Biochemist: What are the molecules, and how does the starting design sit?

Structural biologist: The target is a DUF6385 domain-containing protein from Actinomycetes: MRESHTAILERRNALDHDHLTEPFECAWASEATFYVYPTGPGPAVRLRAECSADGQRWVPHGADTEVAADGSGARLPLSHFDGWLRLRLSRSDDSATTVAYDVYLTLKE

The binder is a nanobody, numbered sequentially along its chain: EVQLVESGGGLVQAGGSLRLSCAASGSIFRILTSRWYRQAPGKQRELVASIYDNGDTYYVDSVKGRFTISRDNAENTLYLQMNSLKPEDTAVYYCWDLVFGDEIVAYWGQGTQVTVSS

Nothing here is measured; every structure and outcome comes from computational prediction. The binder's CDR3 lies against target strands bearing Y35, Y37 and Y104. CDR1 also reaches target Y104, the framework meets target T39, and CDR2 faces target R11 and R12.

Biochemist: In the first round, is L32->A bad news for binding?

Structural biologist: Yes, it is predicted to be very bad news. Binder L32, in CDR1, rests against target Y104, and with alanine no reliable pose emerges. A methyl group is probably too short to cover that ring.

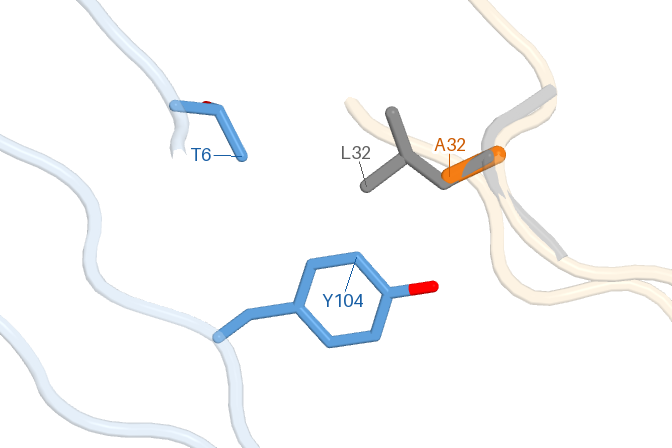
L32->A laid onto the earlier pose near target T6 and Y104, with the old side chain gray, the new one orange and target residues blue. Here and below, any dashes link polar atoms that lie close in one sampled model; only those that persist from model to model count as bonds in the text.

Biochemist: Would the D53->Y variant outcompete the best design so far?

Structural biologist: No, it is expected to lose badly. Binder D53, in CDR2, only grazes target R11, yet the tyrosine variant cannot be placed with confidence. So faint a contact hardly explains that, though the bulky ring may not fit.

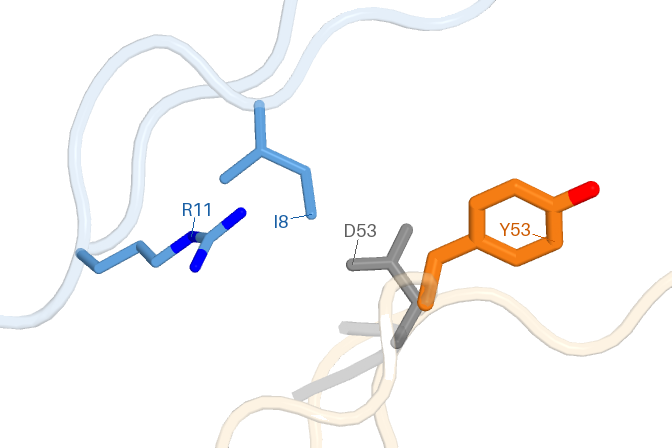
D53->Y with target I8 and R11.

Biochemist: What does E103->V do to affinity?

Structural biologist: It sharply lowers predicted affinity. Binder E103, in CDR3, lies against target R75 and forms a salt bridge with it. Valine is shorter and uncharged, which may be why the pose becomes uncertain.

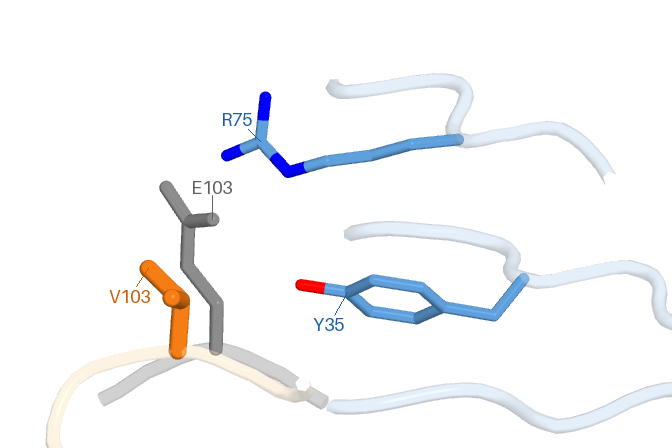
E103->V with target Y35 and R75.

Biochemist: The Y58->E variant and the best design so far bind about equally. True or false?

Structural biologist: False; the variant is modelled to bind far worse. Binder Y58, in CDR2, leans on target R12. Glutamate would complement the charge, but yields no dependable pose, suggesting that the ring's broad surface matters more.

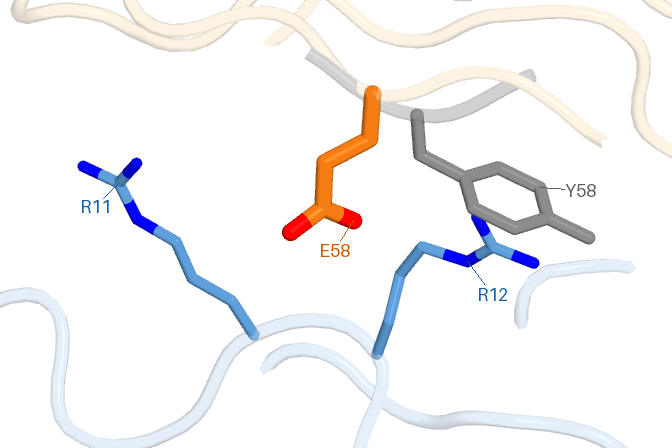
Y58->E with target R11 and R12.

Biochemist: Does L98->I raise, lower or preserve binding?

Structural biologist: It lowers predicted binding greatly. Binder L98, in CDR3, nestles against target Y37 and Y104, whereas isoleucine leaves the placement unresolved. It is just as greasy but branches nearer the backbone, so shape seems to count.

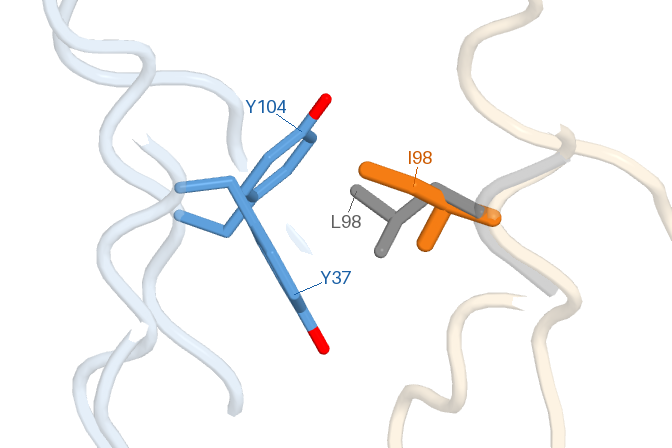
L98->I with target Y37 and Y104.

Biochemist: Is T33->I bad news for binding?

Structural biologist: Yes, the computed binding is far worse. Binder T33, in CDR1, hydrogen-bonds to target Y104. Isoleucine removes the hydroxyl and adds bulk, and either could explain why no convincing pose remains.

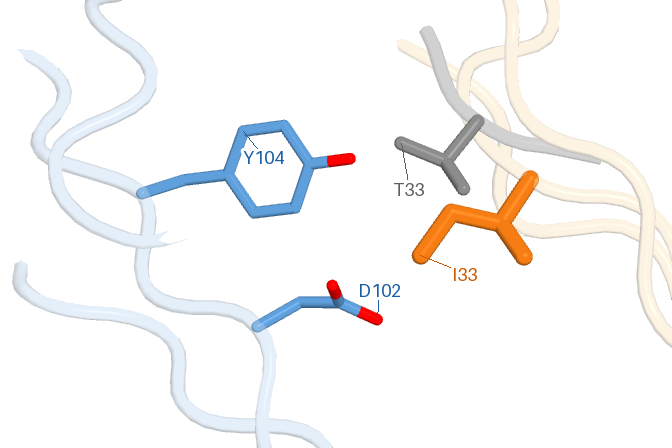
T33->I with target D102 and Y104.

Biochemist: Would the N54->D variant outcompete the best design so far?

Structural biologist: Yes, by the predictions it plausibly would. Binder N54, in CDR2, merely brushes target R11, while aspartate forms a salt bridge with it, and binder D56 now does too. Adding negative charge with almost no change in shape seems to suit this arginine-bearing loop. The substitution carries forward.

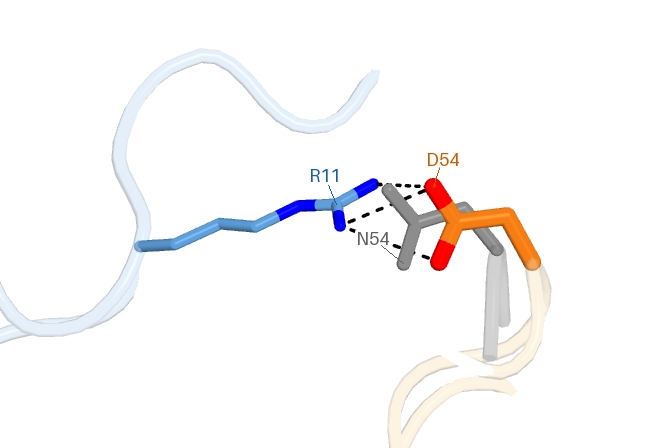
N54->D with target R11.

Biochemist: On that background, what does L98->I do to affinity?

Structural biologist: It again lowers predicted affinity steeply. This time there is a pose, and isoleucine touches target Y37 and Y104 as leucine does. But binder F100 loses its packing on target T6, binder D102 its backbone hydrogen bond to target K108, and binder E103 its packing on target R75. The altered branching may displace the rest of CDR3.

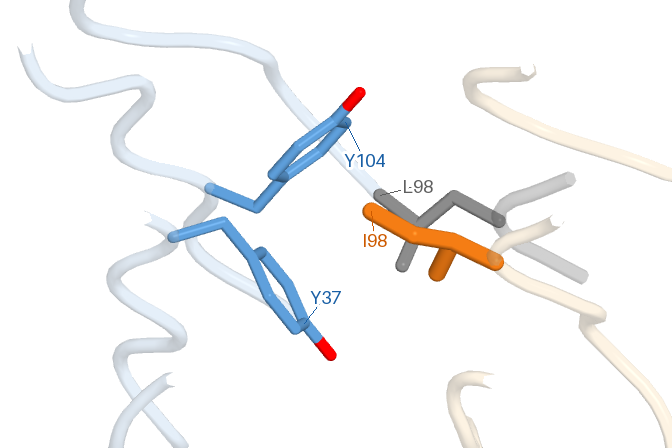
L98->I with target Y37 and Y104.

Biochemist: A variant with R35->Q and E103->W binds about as well as the best design so far. True or false?

Structural biologist: False; it is predicted to bind far worse. Binder R35, in CDR1, hydrogen-bonds to the backbone of target Y37 and P38, lies against target T39 and pairs with target D102. Binder E103 pairs with target R75. Both charges disappear and no trustworthy pose is found, but the blame cannot be divided.

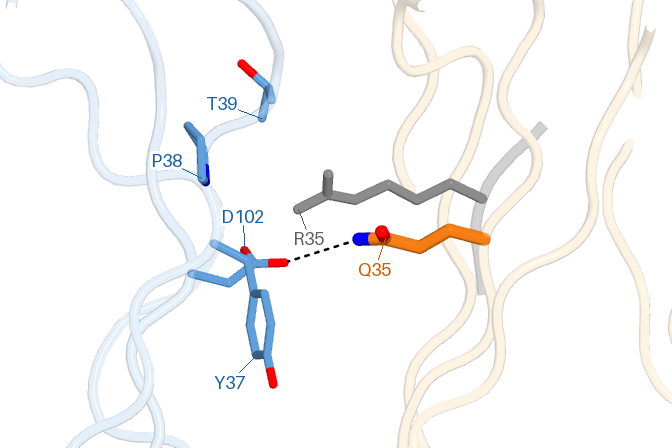
R35->Q with target Y37, P38, T39 and D102.

Biochemist: Does G101->S raise, lower or preserve binding?

Structural biologist: It raises predicted binding. Neither residue at this CDR3 position keeps a steady hold on the target. Nearby, binder D102 gains a salt bridge with target K108, while binder F100 and E103 stop packing on target T6 and R75, respectively. Serine is less flexible than glycine and may favor a different loop shape. It joins D54 in the best design so far.

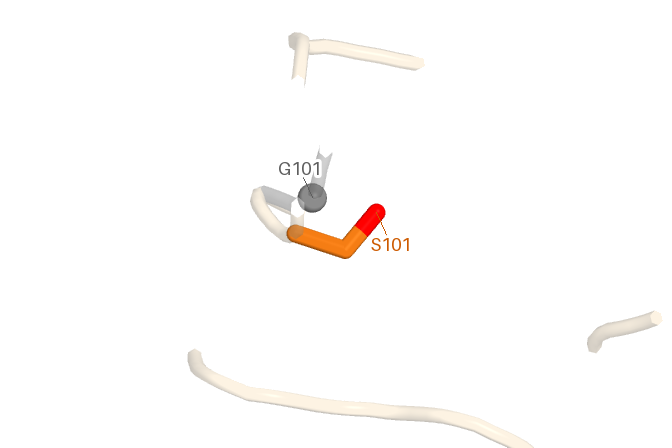
G101->S, with no target residue close enough to be drawn.

Biochemist: Is L98->R bad news for binding?

Structural biologist: Yes, the predicted loss is large. Leucine's contact with target Y37 and Y104 gives way to an undetermined pose. A long, charged side chain probably fits poorly against those rings.

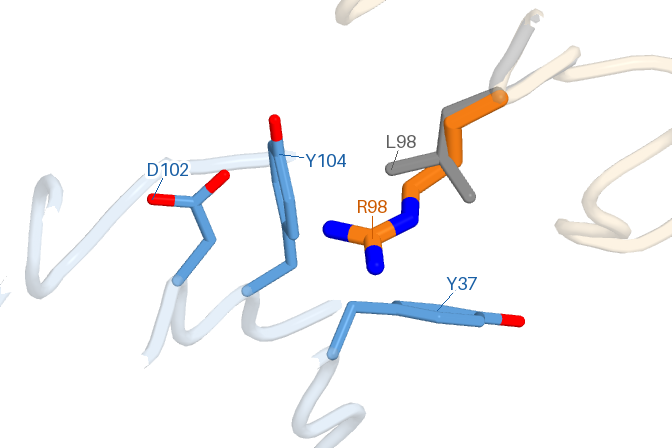
L98->R laid onto the earlier pose, with target Y37, D102 and Y104.

Biochemist: Would a variant with D53->N and I104->G outcompete the best design so far?

Structural biologist: No, it is expected to lose. Binder position 53 trades a faint touch on target R11 for one on target I8. In CDR3, glycine keeps the backbone hydrogen bond to target Y35 but gives up isoleucine's packing against target Y35, Y37, Y104 and T106. That lost surface is the likelier cause, although neither substitution appears alone.

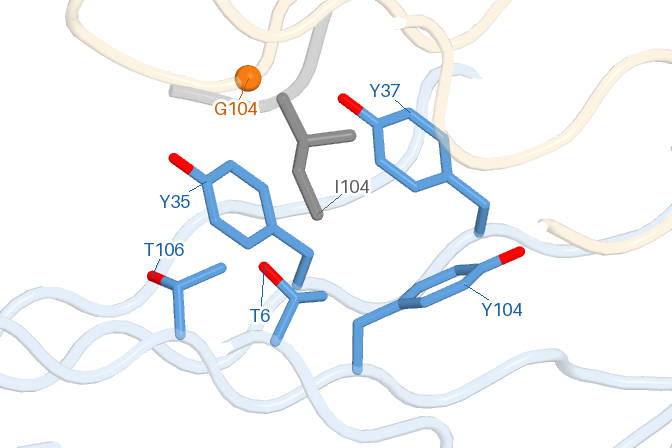
I104->G with target T6, Y35, Y37, Y104 and T106.

Biochemist: What do Y58->D and D102->P together do to affinity?

Structural biologist: They lower predicted affinity markedly. Binder D58 stays against target R12 and adds a salt bridge. In CDR3, however, binder P102 loses aspartate's backbone hydrogen bond and salt bridge to target K108. Proline has no charge or backbone NH and constrains the loop, but since glutamate at 58 also fares badly, either substitution could be responsible.

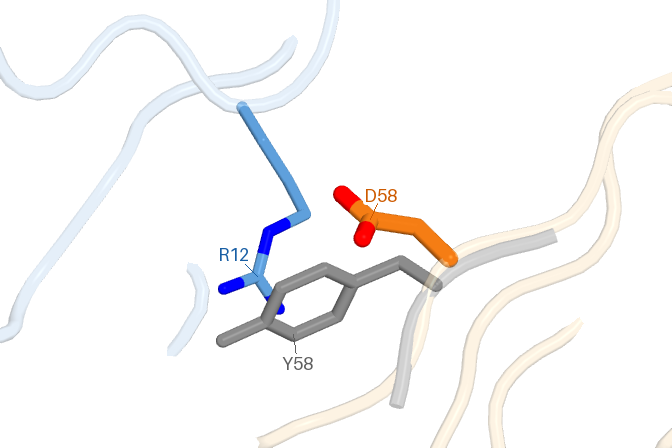
Y58->D with target R12.

Biochemist: A variant with R35->P and D102->Y binds about as well as the best design so far. True or false?

Structural biologist: False; its modelled binding is far worse. The binder adopts a different pose. Its P35 only skims target T39, without arginine's hydrogen bonds or salt bridge, and its Y102 has no lasting contact where aspartate holds target K108. Losing polar anchors at both sites may release the original pose, but their shares are unknown.

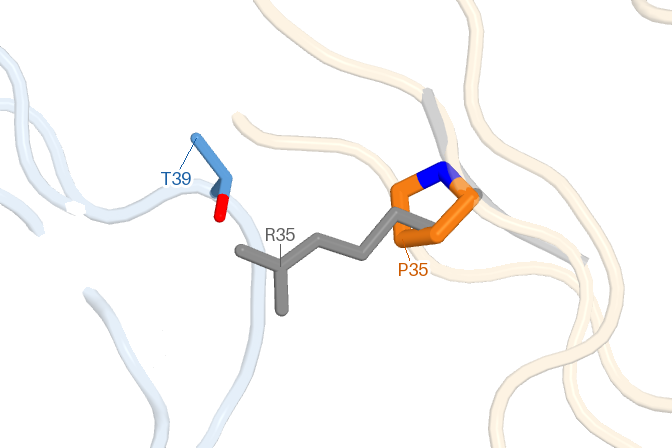
R35->P near target T39, with the old binder laid onto the new pose.

Biochemist: Do R30->Y and F100->L together raise, lower or preserve binding?

Structural biologist: They raise predicted binding. Binder position 30, in CDR1, has no stable target contact before or after, and position 100, in CDR3, just grazes target T6 either way. The contacts do not explain the gain, and neither substitution can take sole credit. Both carry forward.

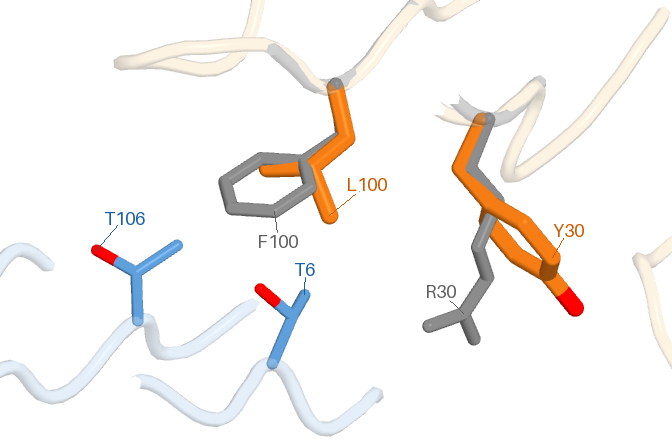
F100->L and R30->Y with target T6 and T106.

Biochemist: Is L98->D bad news for binding?

Structural biologist: Yes, binding is predicted to suffer heavily. Leucine covers target Y37 and Y104, while aspartate gives no credible pose. Burying a short carboxylate there is probably costly, and together with isoleucine and arginine, it suggests that the site needs both leucine's shape and its nonpolar character.

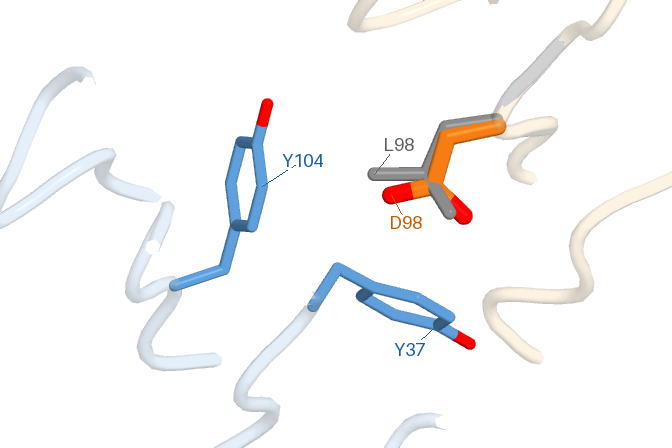
L98->D laid onto the earlier pose, with target Y37 and Y104.

Biochemist: Which design is best overall?

Structural biologist: The one carrying R30->Y, N54->D, F100->L and G101->S: EVQLVESGGGLVQAGGSLRLSCAASGSIFYILTSRWYRQAPGKQRELVASIYDDGDTYYVDSVKGRFTISRDNAENTLYLQMNSLKPEDTAVYYCWDLVLSDEIVAYWGQGTQVTVSS

It is predicted to bind far better than the starting design, with a confidently modelled interface.

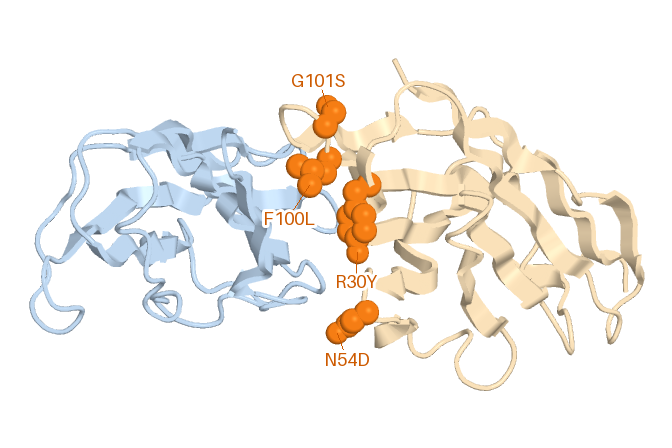
The whole final complex, with the target pale blue, the binder pale orange and side chains that differ from the start as orange spheres.

Biochemist: So what does this target want from a binder?

Structural biologist: The predictions favor close nonpolar packing on its exposed tyrosines: leucine at binder 32 and 98, and probably isoleucine at 104, with W96 and A106 also resting on target Y37. Around that core they favor matched polar partners. Binder T33 hydrogen-bonds to target Y104, binder R35 engages the target's backbone and its D102, binder E103 pairs with target R75, and the backbone of binder D102 holds target K108. The evidence for binder 35 and 102 comes only from paired substitutions.

At the target's R11 and R12 loop, they favor binder aspartates at 54 and 56 alongside the rings of Y52 and Y58. Binder positions with little direct contact can matter too, with serine favored at 101 and the combination of Y30 and L100. They disfavor shrinking, rebranching or charging the core leucines, making binder 33 or 103 nonpolar, putting a bulky ring at 53, and trading the ring at 58 for an acid simply because an arginine is near.